User: A phenylalanine in a target loop, with several binder side chains gathered around it, is the landmark of this site. The target is an AbiEi antitoxin C-terminal domain-containing protein from Bifidobacterium, possibly just one domain, and the binder is a 65-residue minibinder.

Target: MHYLPGPLSLTNMSNSGVLHAFDATSAYLGKPADTVHGRGVICRQSSPAKVIACASLAAWVWVGGEFPSTIDVVSDAHFRSPIFGRRVRPFSRKIDRRYITTVGGMPVTTPIRTACDIVLIQADTRKSTDHATAQRTIRLLMDQYGFGMSECLDMLNADSKHCPKIRDARTLLTRITDTTATIQDEPWHG

Starting binder: MSDFEKLIKYFKKFKKYMKENGLDEIDVDSDDLSEEEKGVVLLQFYLFLESQGLSKEEILKILKS

Predicted structure:
């Protein structure tokens, strides 16, 4: 036998320090999950075929942190089975190619489009979940990729015909970027 | 059941799940996986264990066994 069985291989990887302890703000593992490229590869390997990662899934690729509770994708397909217990949430939208890039082989919405899509989801009360998490994620995207409210507003305005909640999205975006008008950001720590 | 026995049981279930869902592009039994591939498989296994109802603390115990 020229190698050990799979469980022993995972134990060796864990014991070698590849695995970081998870905390309330993170669910990523070691050096591959610390990079945009590595998260793109993980996303490609862990997503349905022929989809574009968007919203929370795209945000995870760009900024890391805890793996999302839903698998958000741009697709016209219907998905019946969850992936790792997470519901696949398809968005049947036409997205201009300038808002799509490839990370580690995974089609992913750009950081600005990702932030805008999260705002639009939060503005839709039937789809919104955790405003505080959404706010922190949008701020991370802005900080790490060097854009702000003006870039997001420009994109929302350009796409206004396809955004029925755009007024609410603009209001929420303004609140998120105004540190004096929002609840204090909670540091991610364990 | 010991944490090591749980590791073996769940990893067998994980391999079956990955195959049934077409997520088995990486051969997890290979002894020459890259660091990137090891990270992918380890995160996938972690997510699988969460889907089985295990807490983060219990998962980490199993992974360190």
């Amino acid at each position: 036998m020229h190698y050990l069985p799979g469980p022993l291989s995972l134990t060796n990887m864990s014991n070698s320090g590849v695995l970081h302890a998870f905390d309330a703000t993170s669910a990523y593992l070691g050096k591959p999950a610390d990079t945009v490229h590595g998260r793109g590869v993980i996303c490609r390997q862990s997503s349905p075929a022929k989809v574009i990662a968007c919203a929370s899934l795209a945000a995870w690729v760009w900024v890391g942190g805890e793996f999302p509770s839903t698998i958000d994708v741009v697709s016209d397909a219907h998905f019946r089975s969850p992936i790792f217990g997470r519901r696949v949430r398809p968005f049947s939208r036409k997205i201009d190619r300038r808002y799509i890039t490839t990370v580690g082989g995974m089609p992913v919405t750009t950081p600005i489009r990702t932030a805008c899509d999260i705002v639009l989801i939060q503005a839709d009360t039937r789809k919104s979940t955790d405003h505080a998490t959404a706010q922190r994620t949008i701020r991370l995207l802005m900080d790490q990729y060097g854009f702000g409210m003006s870039e997001c507003l420009d994109m929302l305005n350009a796409d206004s015909k396809h955004c029925p909640k755009i007024r609410d999205a603009r209001t929420l975006l303004t609140r998120i970027t105004d540190t004096t008008a929002t609840i204090q950001d909670e540091p991610w720590h364990g | 059941m010991s944490d090591f026995e749980k590791l073996i049981k769940y990893f067998k279930k994980f391999k079956k799940y990955m195959k049934e869902n077409g997520l088995d592009e990486i051969d997890v039994d290979s002894d020459d996986l890259s660091e990137e591939e090891k990270g992918v498989v380890l995160l996938q296994f972690y997510l699988f264990l969460e889907s089985q109802g295990l807490s983060k603390e219990e998962i980490l115990k199993i992974l360190k066994s």

How do they fit together?

Reply: All structures and binding effects here are computational predictions, with no experimental measurements behind them. That phenylalanine is target F84, surrounded by binder Y17, M18, Q44, L47, F48 and S51. The binder's second helix supplies most contacts, flanked by its first and third helices and a loop.

User: What does D to R at position 29 do?

Reply: Computed binding goes down. In the binder loop, D29 grazes target P5 and G6, while arginine finds no steady partner. The binder shifts, and its Q44 loses a hydrogen bond to the target Q45 backbone, so the cost may be indirect.

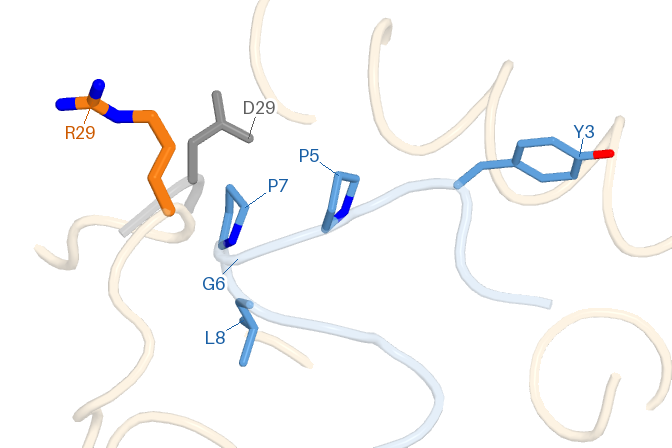
D to R at position 29 near target P5 and G6, with the old side chain gray, the new one orange and target residues blue. Throughout, dashed lines are the polar contacts of just the one model drawn; some don't hold up in repeat predictions, and the text doesn't count them.

User: And L to V at position 23?

Reply: The modelled interaction gets weaker. This loop leucine rests against target S46, whereas valine only skims Q45 and S46, probably because it is shorter.

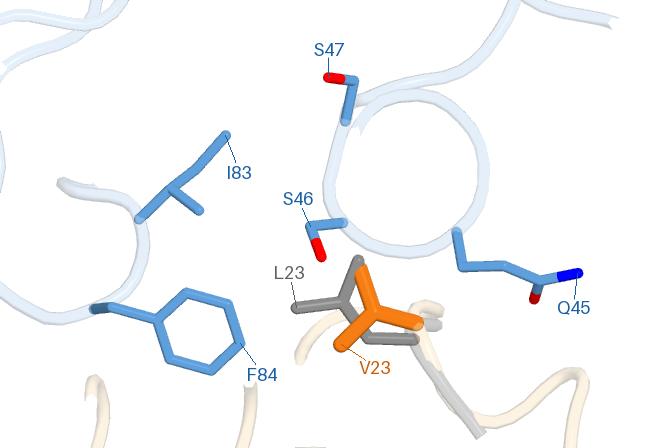
L to V at position 23, beside target Q45 and S46.

User: What about Y to F at position 17, L to E at 23 and Y to R at 46 together?

Reply: Predicted affinity is far lower. Originally, binder Y17 hydrogen-bonds to the target F84 backbone, while binder L23 and Y46 touch target S46 and F22. The mutant has no reliable placement, and no single replacement can be blamed.

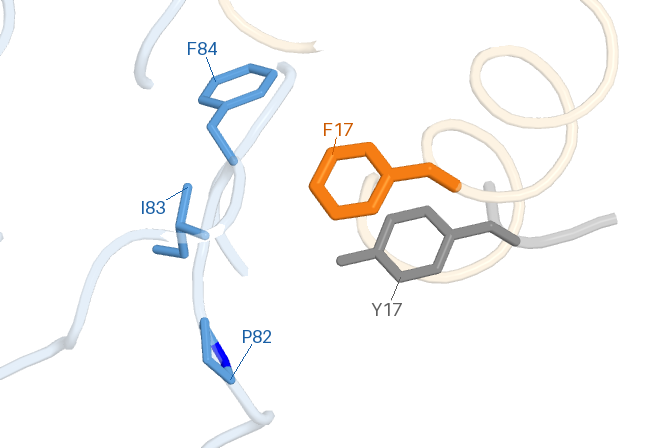
Y to F at position 17, near target P82, I83 and F84.

User: How does V to A at position 41 fare?

Reply: The modelled interface deteriorates. This second-helix valine only brushes target L10, and alanine makes no lasting contact. Binder contacts with target G6, P7 and M13 also disappear, suggesting that valine supports the surrounding packing.

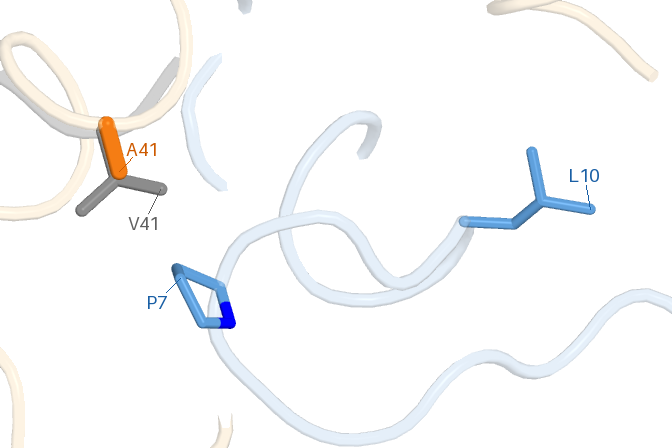
V to A at position 41, near target P7 and L10.

User: Suppose we combine M to F at position 18, L to I at 23 and D to H at 31.

Reply: The combination is predicted to impair binding severely. Binder M18 and L23 start against target F84 and S46, while D31 has no steady partner. With the mutant's placement uncertain, contacts cannot explain the loss.

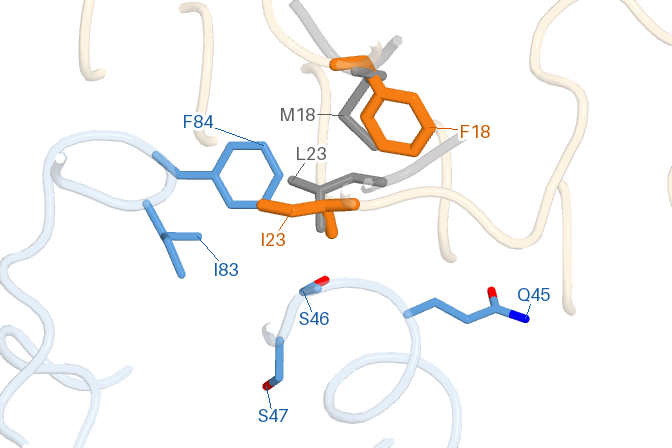
M to F at position 18 and L to I at 23, near target S46 and F84.

User: What about F to R at position 4, L to K at 7 and L to F at 42?

Reply: Computed binding goes up, and this mutant becomes the running best. In the first helix, position 4 moves from target L8 to L4. Position 7 leaves target P7 for L4 and L8, hydrogen-bonding to the L8 backbone. In the second helix, position 42 trades target L10 and L19 for M13, V18, F22 and L29. The binder also shifts, and this comparison cannot apportion credit.

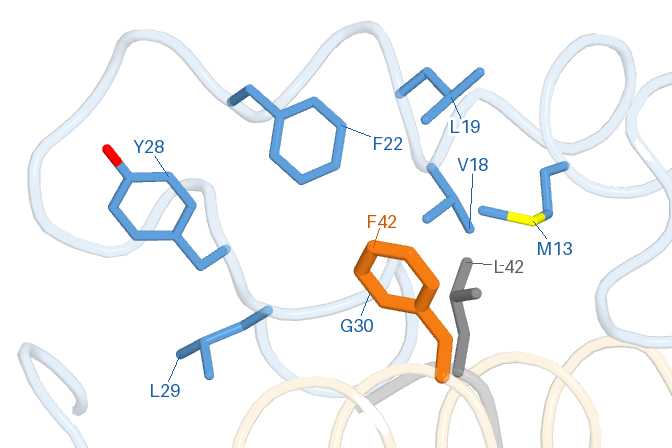
L to F at position 42, among target M13, V18, F22 and L29.

User: What if only that one is reversed, F to L at position 42?

Reply: Predicted affinity is lower. Leucine keeps target M13, V18 and F22 but misses L29. This isolates a contribution from binder F42, whose larger ring probably fills the hydrophobic patch better.

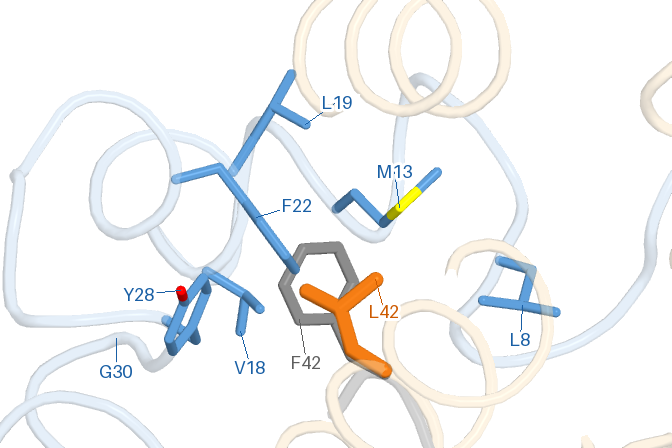
F to L at position 42, near target M13, V18 and F22.

User: Back on the running best, what does E to H at position 35 do?

Reply: Computed binding is essentially unchanged, and the glutamate stays. It just grazes target S16 and P32 from the second helix, and histidine has no steady contact, so little seems at stake.

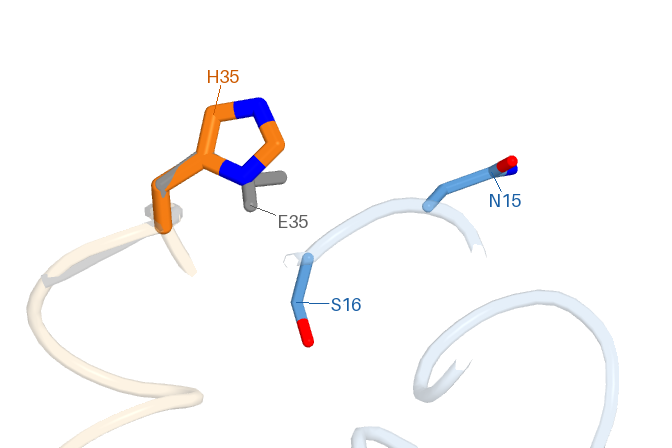
E to H at position 35, near target N15 and S16.

User: And L to E at position 23, E to A at 36 and Y to W at 46?

Reply: The modelled interface deteriorates sharply. In the running best, binder L23 touches target S46, binder E36 hydrogen-bonds to target H37, and Y46 has no steady partner. The mutant cannot be placed with confidence. Both mutants carrying E23 fare badly, but neither isolates it.

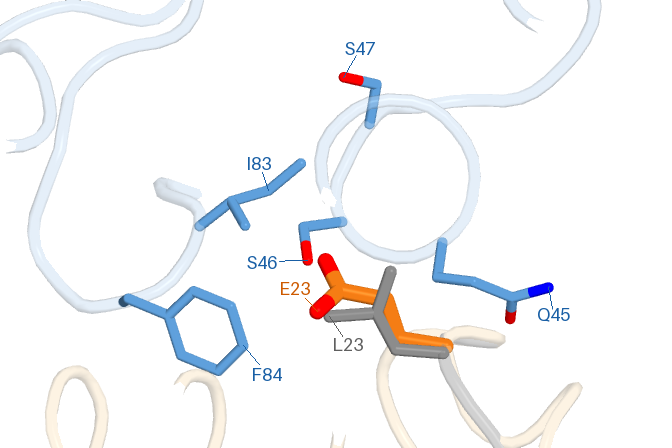
L to E at position 23, laid onto the earlier design's pose, near target Q45 and S46.

User: How about F to L at position 11, Q to I at 44 and E to D at 50?

Reply: The modelled interaction gets much weaker. Position 11 keeps target L4 and L8 but loses P5. Isoleucine at 44 touches target Q45 and F84 but cannot make glutamine's hydrogen bonds to S46 and the Q45 backbone. Aspartate at 50 preserves the salt bridge with target R86. The lost hydrogen bonds are plausible culprits, though three replacements and a shifted binder leave that open.

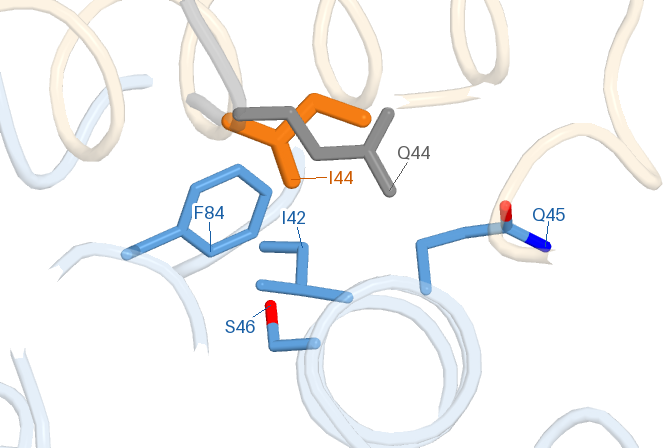
Q to I at position 44, beside target Q45, S46 and F84.

User: What happens with E to K at position 50?

Reply: It is predicted to impair binding. The second helix loses its salt bridge with target R86 and puts a positive charge beside that arginine, probably turning attraction into repulsion.

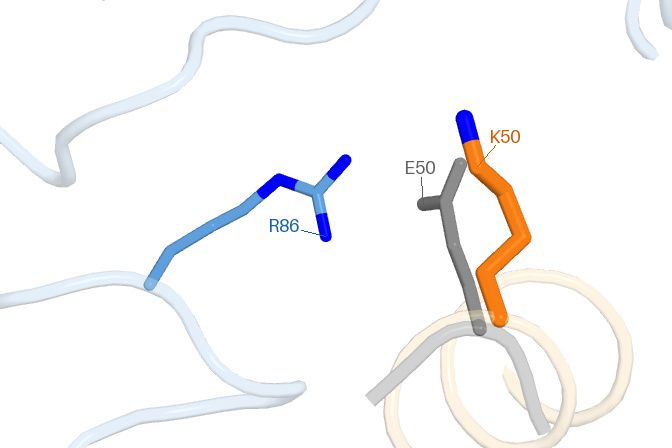
E to K at position 50, beside target R86.

User: And L to F at position 47?

Reply: Computed binding goes down steeply. This second-helix leucine nestles against target F67 and F84. The ring may be too bulky there, but the mutant has no dependable placement to confirm that.

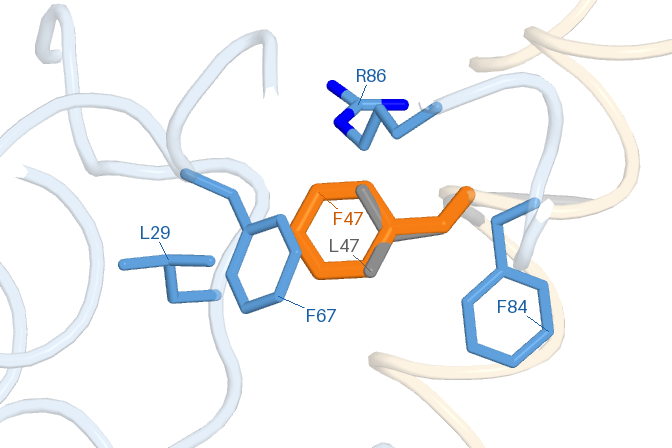
L to F at position 47, laid onto the earlier design's pose, near target F67 and F84.

User: What about K to Q at position 12, Y to F at 17 and E to I at 25?

Reply: Predicted affinity is lower. Neither residue at 12 holds a target contact. Without the hydroxyl, position 17 touches target I83 and F84 but loses hydrogen bonds to the P82 and F84 backbone. Isoleucine at 25 still meets target Q45 but gives up a hydrogen bond to it and a salt bridge with R44. Either polar loss could matter.

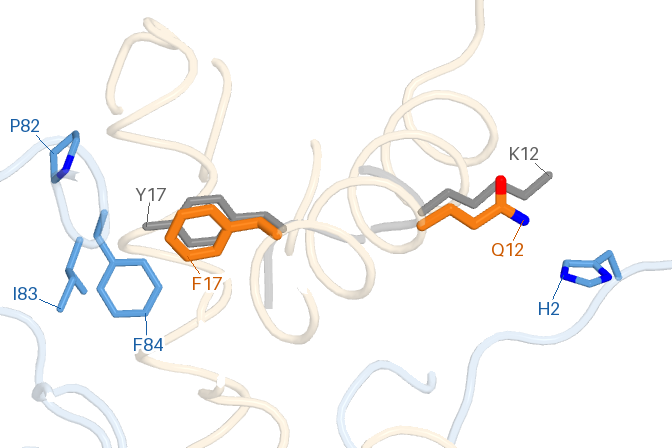
Y to F at position 17 and K to Q at 12, with target H2, P82, I83 and F84.

User: How does I to Y at position 26 fare?

Reply: The modelled interaction gets weaker. Both loop residues lie against target Q45, so the local contact offers no explanation. Elsewhere, binder Y17 loses its bond to the target P82 backbone, and first-helix packing thins, hinting at an indirect effect.

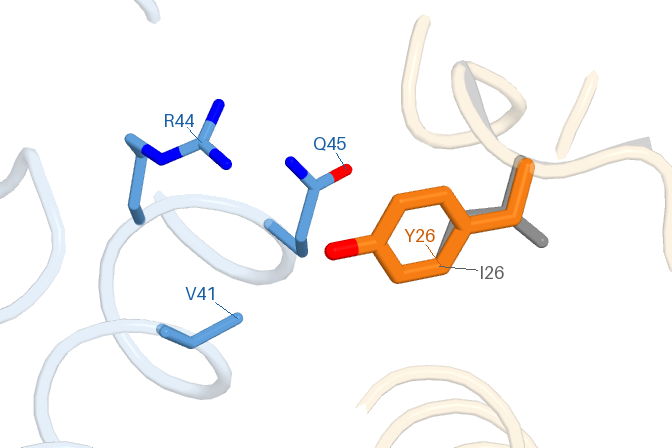
I to Y at position 26, near target V41, R44 and Q45.

User: And D to F at position 29?

Reply: Predicted affinity is about the same, so aspartate is retained. Both side chains rest on target P5, and the ring adds no new partner.

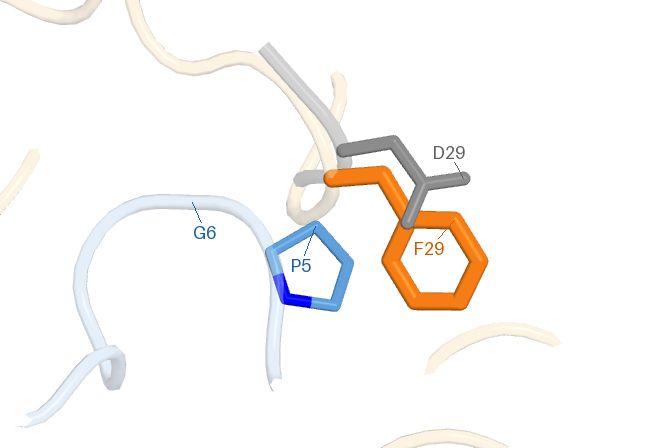
D to F at position 29, beside target P5 and G6.

User: What does L to F at position 43 do?

Reply: The modelled interface improves greatly, making this mutant the running best. From the second helix, leucine touches target L29, I42 and W60. Phenylalanine keeps I42 and W60 and exchanges L29 for A33 and F67, probably filling this partly aromatic pocket more completely. The binder shifts and loses contacts with target G6 and L8, evidently an affordable price.

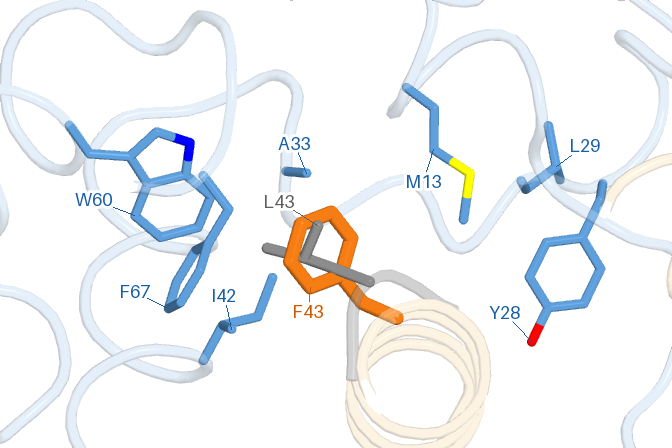
L to F at position 43, among target A33, I42, W60 and F67.

User: And L to V at position 60?

Reply: Computed binding holds roughly steady, and leucine stays. Either side chain reaches target F22 from the third helix, so the smaller one seems sufficient.

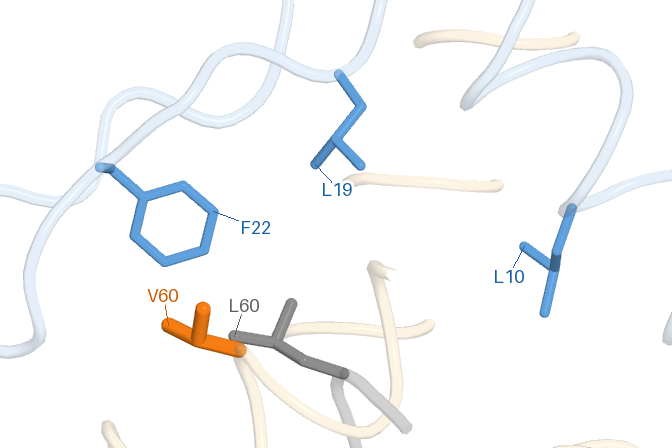
L to V at position 60, near target L10, L19 and F22.

User: Which design is best overall, and what does this target want?

Reply: The best carries F to R at position 4, L to K at 7, and L to F at both 42 and 43. Its predicted affinity is far higher than the starting binder's, and its interface is confidently modelled.

Best design: MSDREKKIKYFKKFKKYMKENGLDEIDVDSDDLSEEEKGVVFFQFYLFLESQGLSKEEILKILKS

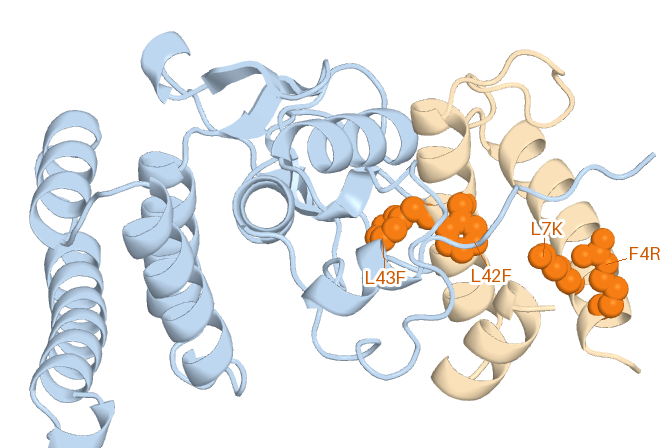
The final complex, with the target pale blue, the binder pale orange and side chains differing from the start as orange spheres.

The predictions favor phenylalanine at binder position 43, against target A33, I42, W60 and F67, and at 42, which ends up against target M13. Beside target F67 and F84, they favor leucine over phenylalanine at 47. They also favor an acidic residue at 50, facing target R86.

The best design retains polar links from binder Y17 to the target F84 backbone, E25 to R44 and Q45, E36 to H37, and Q44 to Q45 and S46, though none is tested alone. Binder R4 and K7 end up without steady contacts and have no demonstrated individual benefit.

Positions 35 and 60 tolerate the replacements tried, and 29 accepts phenylalanine. The predictions argue against shrinking binder L23 or V41, placing tyrosine at 26, or adding positive charge at 29 or 50.